# Nanobody substitutions against an HTH LysR-type domain protein

The target is an HTH lysR-type domain-containing protein from Enterobacterales.

Target sequence: MKRPDYRTLQALDAVIRERGFERAAQKLCITQSAVSQRIKQLENMFGQPLLVRTVPPRPTEQGQKLLALLRRLNCWRKSGWAMNKPARRRCCCRWR

Starting nanobody, numbered sequentially along its chain: QVQLQESGGGLVQPGGSLRLSCIASGRTDGIYITGWFRQVPGKERTFVSGILWIIGITYYVNSVKGRFTISRDRAKNTVYLQMNSLKPEDTAVYYCAAFHEYDDADYWGQGTQVTVSS

Modelled complex:
Amino acid sequence: MKRPDYRTLQALDAVIRERGFERAAQKLCITQSAVSQRIKQLENMFGQPLLVRTVPPRPTEQGQKLLALLRRLNCWRKSGWAMNKPARRRCCCRWR
Amino acid sequence: QVQLQESGGGLVQPGGSLRLSCIASGRTDGIYITGWFRQVPGKERTFVSGILWIIGITYYVNSVKGRFTISRDRAKNTVYLQMNSLKPEDTAVYYCAAFHEYDDADYWGQGTQVTVSS
């Protein structure tokens, strides 16, 4: 089975941030069906829903946890750049 | 607290392979993300690859996609980096990292040297 990658987390994040599947698809430069497929893949791995399809969509409790992990992973991706342009300090991960 | 110990670095010829290992010990029940960074002397430490501990979702920087594979063995509290088709530009100290959700903190190993040279 092919492992889902970071893009499944990005799809969930985009749907919540853009407040809809179509706007998320536009931001990610993919089709709305591709956004839905990525989120379904992620939900299948967890065996539970990660968003509630209200207007606008809202994350479930488990969806909120995954989005928090995505934020940490993004901090890791940017850790070498955090000191060069401090626009948002939340991306500057603290050393332990 | 979490302690991380890397192993598997060394000297290898271009095109060769190495497998890095990182064993986590201590309060490992709160580890949610693990991964690898690398640092060339005089430059900042940069992210290489990460894996979400529970569900196994992976991420790779573009320069290593297709050549490096991250994996983990939850039973052994170990994360691996399989490095194939190594190039001289992969030469660096490789650091293991773990994000511990309950501590809201990252933990780091001491690093292992990888040298790709003729």

All structures and outcomes here are computed predictions, not laboratory measurements.

## Leu52 to Ala, Ile55 to Ser, Ile57 to Val

In the binder's CDR2 loop, Leu52 grazes three target leucines, Ile55 rests on target Phe46, and Ile57 covers target Pro4, Asp5 and Leu9. Against the starting design, the first incumbent, this candidate loses on predicted affinity. No reliable pose emerges, but shortening all three side chains plausibly sacrifices nonpolar burial.

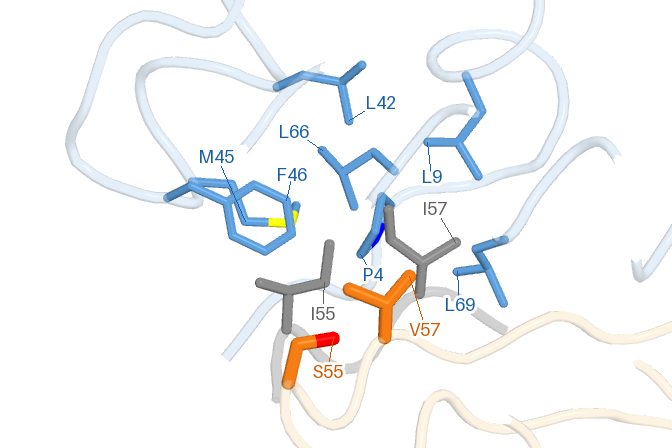
Ile57 to Val and Ile55 to Ser near target Pro4, Leu9 and Phe46, with old side chains gray, new ones orange and target residues blue. The close-ups each come from a single predicted structure, whose polar contacts are dashed; a bond that most other predictions lack is treated as absent in the text.

## Ile55 to Trp, Tyr59 to Ile, Phe99 to Tyr

Binder Ile55 meets target Phe46, while Tyr59 lies against target Tyr6 and hydrogen-bonds to Arg77. In CDR3, Phe99 contacts target Leu69, Arg72 and Trp76. Compared with the incumbent, predicted binding is weaker. The geometry is uncertain, though isoleucine cannot supply tyrosine's hydrogen bond, and the enlarged side chains may fit poorly.

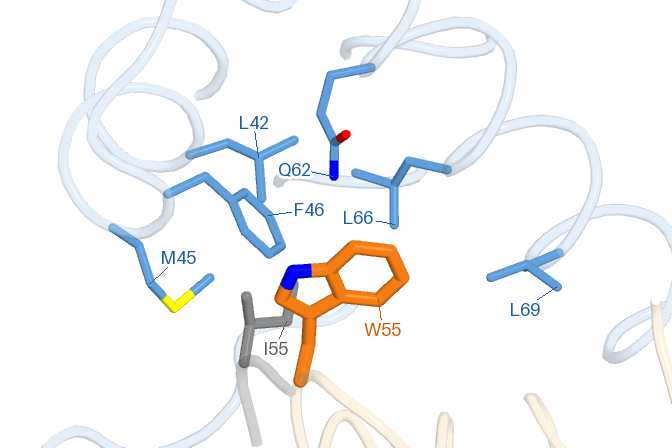
Ile55 to Trp beside target Met45, Phe46 and Leu66.

## Ile33 to Phe, Gly35 to Ile, Asp104 to Thr

In CDR1, Ile33 sits against target Leu69, Arg72 and Trp76, and Gly35 skims that tryptophan. CDR3's Asp104 forms a salt bridge with target Arg72. Here the substitutions sharply lower predicted binding. With no dependable structure, crowding near Trp76 and loss of the charge pair are both possible causes.

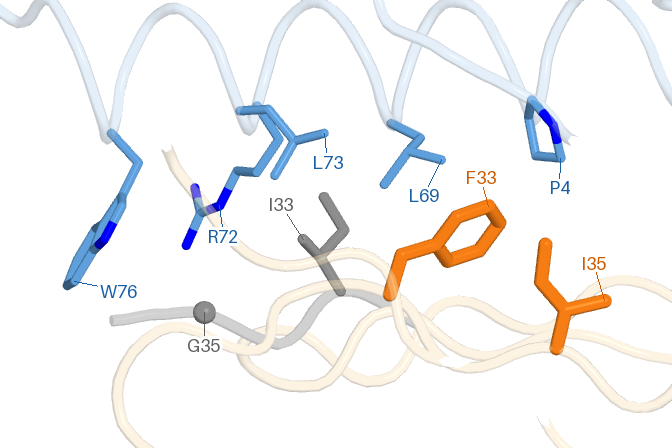
Ile33 to Phe and Gly35 to Ile near target Arg72 and Trp76.

## Thr58 to Ile, Asp106 to Glu, Tyr107 to Asp

Binder Asp106 pairs with target Arg72 and hydrogen-bonds to Trp76. Binder Thr58 brushes the target's N-terminal segment, and Tyr107 has no steady partner. The candidate trails the incumbent in predicted affinity, and its placement is unresolved. Glutamate keeps the charge, but its extra methylene may misalign a carboxylate serving two partners.

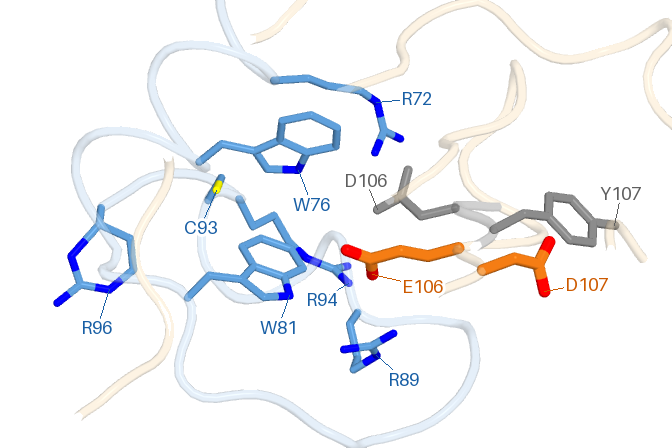
Asp106 to Glu and Tyr107 to Asp with target Arg72, Trp76 and Trp81.

## Ile33 to Tyr, Tyr59 to Leu, Glu101 to Asp, Asp104 to Glu

Binder Ile33 lies on the target helix bearing Trp76, while Tyr59, Glu101 and Asp104 make polar links to target Arg77, Lys65 and Arg72, respectively. Modelled binding is far weaker than the incumbent's. No trustworthy pose results; a ring at 33 may be too bulky, and resizing the acids may strain their salt bridges.

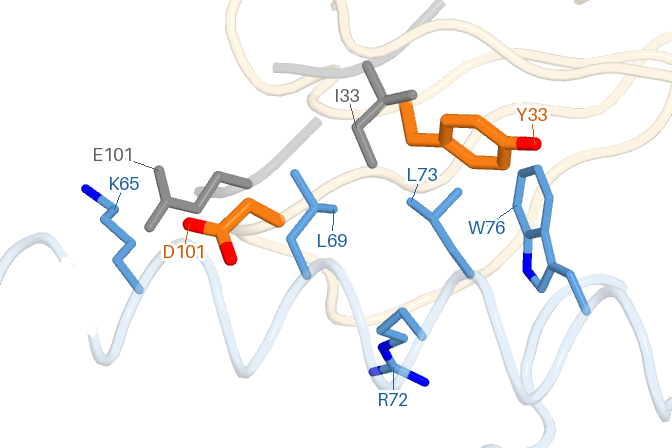
Ile33 to Tyr and Glu101 to Asp near target Lys65, Arg72 and Trp76.

## Ile33 to Val, Ile55 to Gly, Phe99 to Met

Binder Ile33 and Phe99 share target Leu69, Arg72 and Trp76, and Ile55 covers target Phe46. These substitutions reduce predicted binding. The new contacts cannot be assigned, but each replacement offers less hydrophobic surface, which probably loosens the fit.

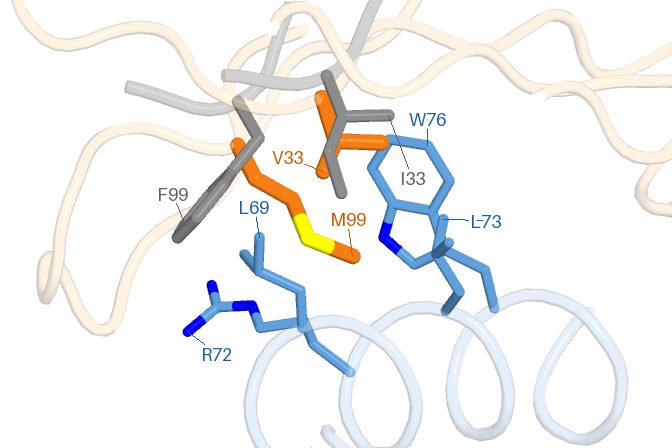
Phe99 to Met and Ile33 to Val beside target Leu69, Arg72 and Trp76.

## Ile33 to Ala, Gly56 to Ala, Tyr107 to Gly

Of these binder residues, only Ile33 is firmly engaged, on the target's Trp76 helix; Gly56 grazes target Arg3 and Pro4, and Tyr107 makes no lasting contact. Against the incumbent, the candidate loses heavily on predicted affinity. A cavity at 33 is a reasonable inference, although no settled pose confirms it.

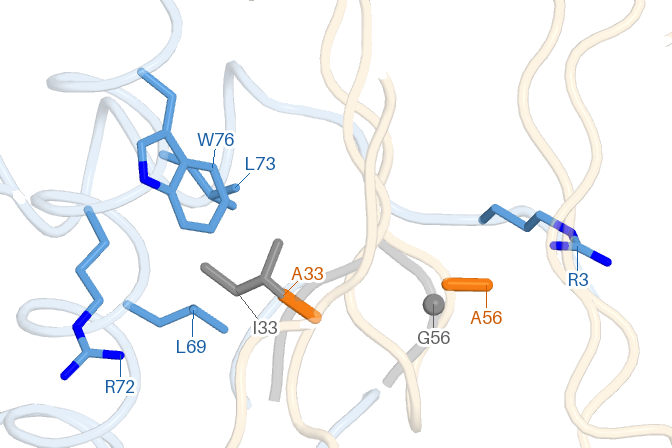
Ile33 to Ala and Gly56 to Ala with target Arg3, Leu69 and Trp76.

## Thr34 to Leu, Leu52 to Tyr, Ile55 to Val, Tyr107 to Leu

Binder Thr34 skims target Trp76, Leu52 skims target Leu9, Leu69 and Leu73, and Ile55 meets target Phe46. Binder Tyr107 stays clear. The candidate is predicted to bind more weakly than the incumbent. Its orientation is uncertain, but tyrosine may be too large and polar for the leucine patch.

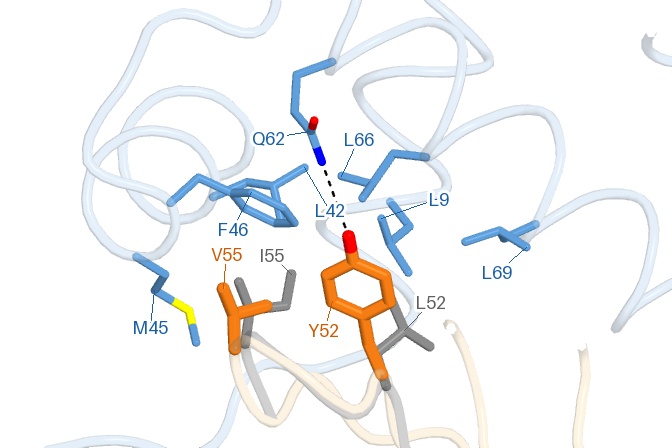
Leu52 to Tyr and Ile55 to Val near target Leu9, Phe46 and Leu69.

## Ile33 to Leu, Tyr59 to Asn, Glu101 to Leu, Ala105 to Ile

Binder Ile33 touches target Leu69, Arg72 and Trp76, and Tyr59 spans target Tyr6 and Arg77. In CDR3, Glu101 pairs with target Lys65, and Ala105 grazes target Arg72. Here the substitutions greatly raise predicted binding, and all four pass into a new incumbent.

Leu33 exchanges target Leu69 for Leu73, Asn59 preserves the hydrogen bond to Arg77, and Ile105 remains peripheral. Leu101 replaces the salt bridge with packing against target Lys65 and Leu69; a lysine's hydrocarbon stem can serve as nonpolar surface. Binder Phe37, Leu52 and Ile54 gain contact with target Trp81, Leu69 and Phe46, respectively, while binder Tyr32 releases Lys65. Broader hydrophobic contact probably outweighs the lost polar links, though no single substitution can take the credit.

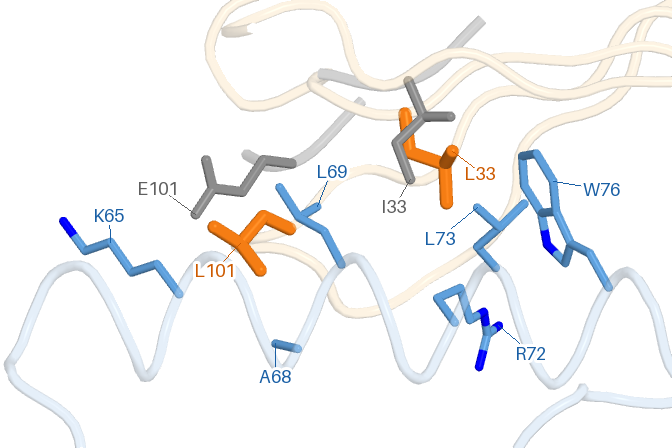
Ile33 to Leu and Glu101 to Leu along target Lys65, Leu69, Leu73 and Trp76.

## Leu33 to Ala, Gly56 to Ala, Tyr102 to Phe

Binder Leu33 nestles among target Arg72, Leu73 and Trp76, whereas Gly56 and Tyr102 only brush target Arg3 and Lys65, respectively. Relative to the new incumbent, predicted binding is far weaker. No reliable complex emerges, but this second large loss with alanine at 33 suggests that the site needs filling. Both candidates also carry Gly56 to Ala, which could contribute.

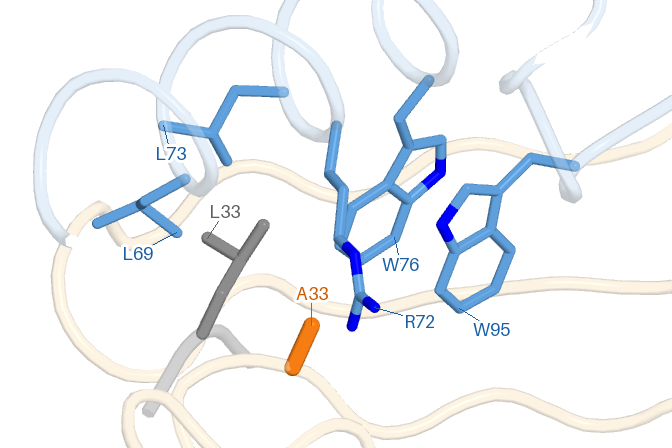
Leu33 to Ala facing target Arg72, Leu73 and Trp76.

## Tyr32 to Ser, Leu52 to Ile, His100 to Val

Binder Tyr32 and Leu52 both lean on target Leu69, and His100 has no steady partner. This candidate beats the incumbent on predicted affinity and replaces it, carrying all three substitutions forward.

Ser32 and Ile52 retain Leu69. Elsewhere, binder Ile55 reaches target Leu66, and Asp104 gains a salt bridge to target Arg72, a pairing also seen at the start. Since the substituted positions acquire no partners, the benefit may come indirectly from how the loops settle.

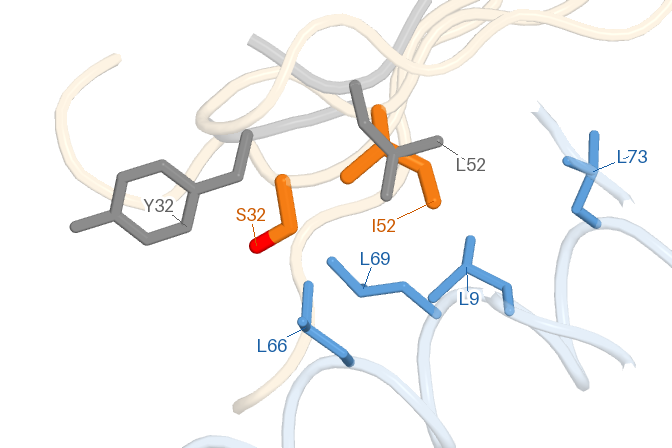
Leu52 to Ile and Tyr32 to Ser near target Leu9, Leu66 and Leu69.

## Leu33 to Lys, Ile57 to Met, Thr58 to Gly, Phe99 to Leu

Binder Leu33 and Phe99 both press on target Arg72 and Trp76. Ile57 covers target Asp5, Tyr6 and Leu9, with Thr58 grazing that tyrosine. Here expected binding falls steeply. The pose is undetermined, but lysine at 33 would probably bury a positive charge beside Arg72.

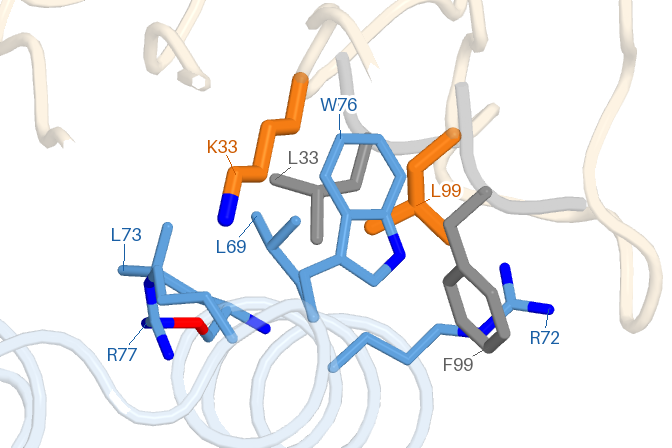
Leu33 to Lys and Phe99 to Leu beside target Leu69, Arg72 and Trp76.

## Ile55 to Asn, Thr58 to Val, Asn59 to Trp, Tyr102 to Lys

Binder Ile55 contacts target Phe46 and Leu66, and Thr58 skims target Tyr6. Asn59 and Tyr102 hydrogen-bond to target Arg77 and Lys65, respectively. Modelled binding is much weaker than the incumbent's.

Trp59 spreads across target Tyr6, Leu9, Leu73 and Arg77, and Val58 reaches target Arg3. Yet both hydrogen bonds disappear, and polar Asn55 keeps only Phe46. The added packing apparently cannot repay these losses.

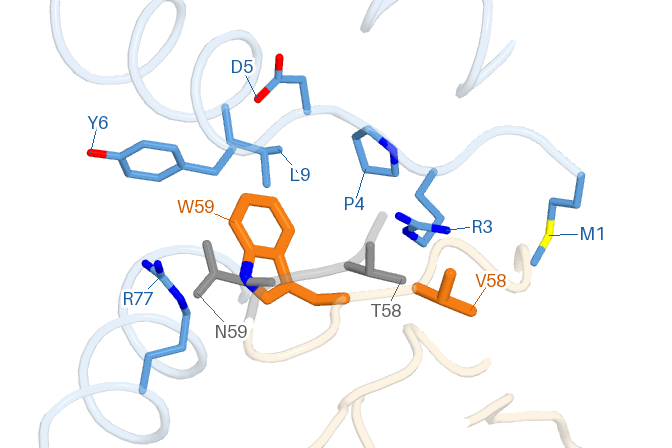
Asn59 to Trp and Thr58 to Val near target Arg3, Tyr6 and Arg77.

## Leu33 to Ile, Ile52 to Val, Phe99 to Asn, Asp104 to Ile

Binder Leu33, Ile52 and Phe99 line the target helix from Leu69 to Trp76, and Asp104 pairs with target Arg72. The candidate falls far behind the incumbent in predicted affinity.

Ile33 and Val52 keep their partners, but Asn99 loses target Leu69 and Trp76, and Ile104 holds Arg72 only through a backbone hydrogen bond. Contacts with target Leu66, Gly80 and Trp81 also lapse. The missing ring and charge are the likeliest causes.

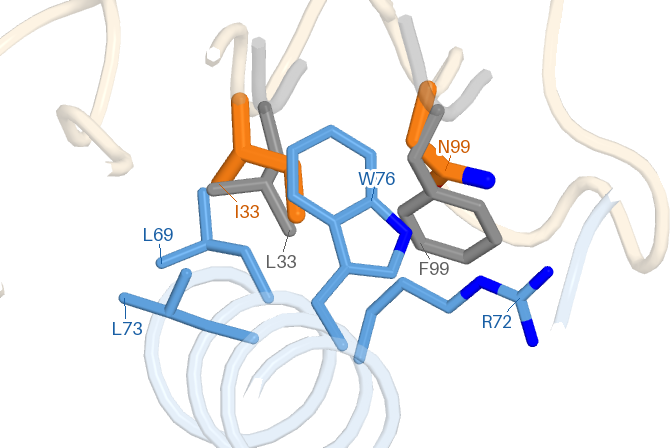
Leu33 to Ile and Phe99 to Asn with target Leu69, Arg72 and Trp76.

## Thr34 to Ser, Trp53 to His, Ile55 to Leu

Binder Thr34 grazes target Trp76, Trp53 has no stable contact, and Ile55 rests on target Phe46 and Leu66. Predicted binding is about equivalent to that of the incumbent, which stays. Leu55 keeps both partners and adds target Pro4, while Ser34 and His53 gain none. Position 55 seems to tolerate another aliphatic residue of equal size.

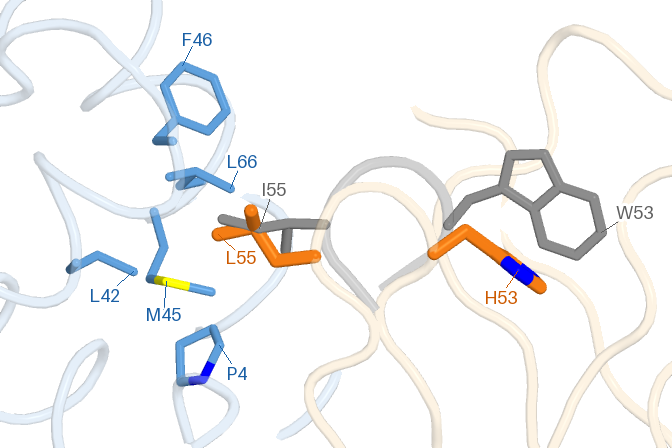
Ile55 to Leu and Trp53 to His with target Pro4, Phe46 and Leu66.

## Gly35 to Arg, Ile55 to Met, Leu101 to Met

Binder Gly35 lies at the edge of target Trp76, Ile55 on target Phe46 and Leu66, and Leu101 on target Lys65 and Leu69. These substitutions greatly lower computed binding. No convincing pose is found; arginine may lack room beside Trp76, and the flexible methionines may cost more to immobilize.

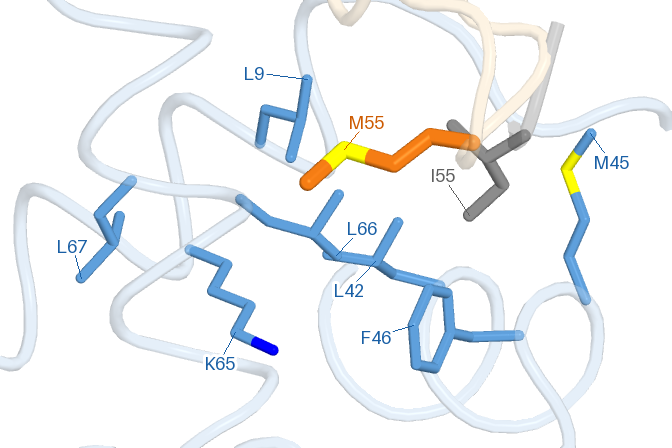
Ile55 to Met, laid onto the incumbent's pose, near target Phe46 and Leu66.

## Ser32 to Asn, Thr34 to Val, Ile55 to Val, Phe99 to Leu

Binder Ser32 touches target Leu69, Thr34 skims target Trp76, and Phe99 meets both, along with Arg72. Ile55 bridges target Phe46 and Leu66. Against the incumbent, the candidate loses on predicted affinity.

Contacts at 32 and 34 persist, but Val55 loses Leu66, and Leu99 and Ile52 both lose Leu69. Binder Leu101 gains target Ala68, while Phe37 leaves target Trp81 and the Asp104 salt bridge breaks. The smaller residues at 55 and 99 probably underfill the interface.

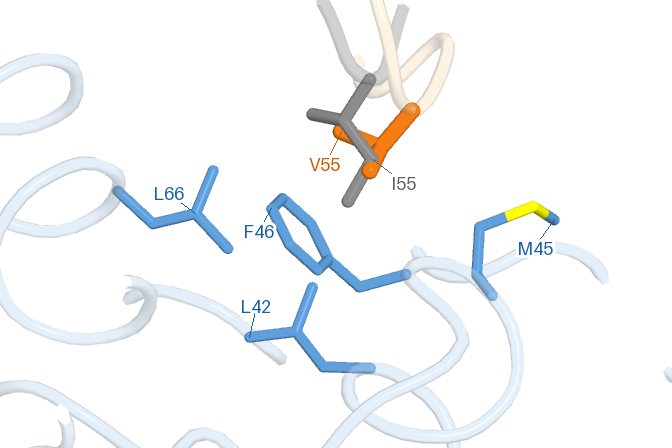
Ile55 to Val beside target Leu42, Phe46 and Leu66.

## Ile52 to Val, Ile57 to Leu, Leu101 to Ala

Binder Ile52 and Leu101 share target Leu69, with Leu101 also on target Lys65. Ile57 covers target Asp5, Tyr6 and Leu9. Next to the incumbent, predicted binding is far weaker.

Ala101 has no steady contact, Val52 merely brushes target Leu9 and Leu69, and Ile55 leaves target Leu66. Leu57 trades target Tyr6 for Pro4 and Met45. Reduced coverage around Leu69 plausibly explains much of the decline.

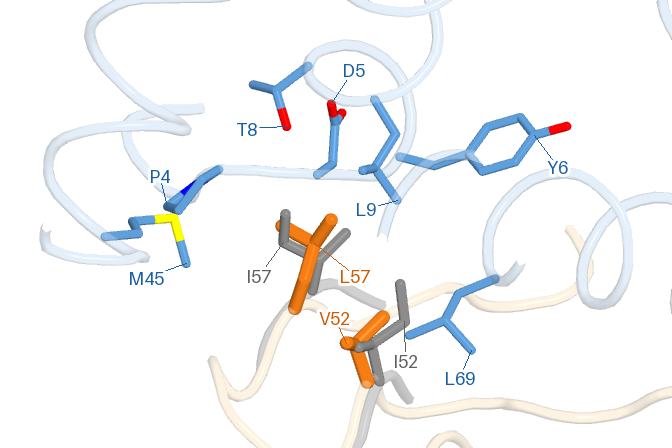
Ile57 to Leu and Ile52 to Val near target Pro4, Leu9, Met45 and Leu69.

## What the target wants from a binder

The best design combines Tyr32 to Ser, Ile33 to Leu, Leu52 to Ile, Tyr59 to Asn, His100 to Val, Glu101 to Leu and Ala105 to Ile. It is predicted to bind far better than the start, with moderate confidence in its interface.

Final sequence: QVQLQESGGGLVQPGGSLRLSCIASGRTDGISLTGWFRQVPGKERTFVSGIIWIIGITNYVNSVKGRFTISRDRAKNTVYLQMNSLKPEDTAVYYCAAFVLYDDIDYWGQGTQVTVSS

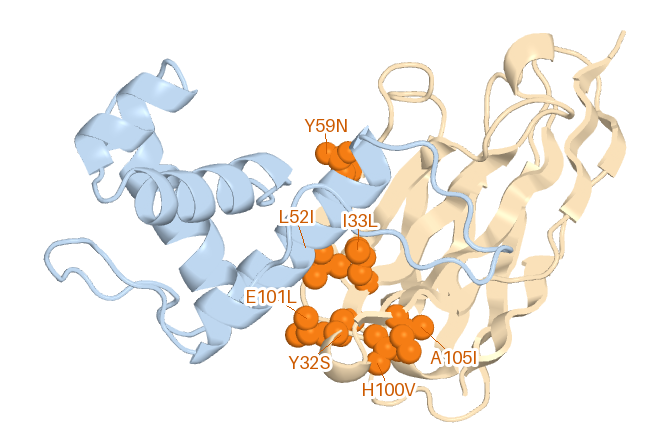
The final complex, with target pale blue, binder pale orange and side chains that differ from the start as orange spheres.

The predictions favor nonpolar coverage of the target helix from Lys65 to Arg77: binder leucines at 33 and 101, isoleucine at 52 and phenylalanine at 99, with framework Phe37 and Phe47 against target Trp76. They also favor isoleucine or leucine at 55 for target Phe46 and Leu66, and retain Ile57 against target Leu9. Polar links complete the fit, with binder Asp104 and Asp106 pairing with target Arg72, and Asn59 and Tyr102 hydrogen-bonding to target Arg77 and Lys65.

Because the substitutions come in groups, each preference is an inference. The predictions disfavor tiny, aromatic or charged residues at binder position 33, bulk in place of Gly35, smaller side chains at 52, 55, 99 or 101, and removal of the acid at 104.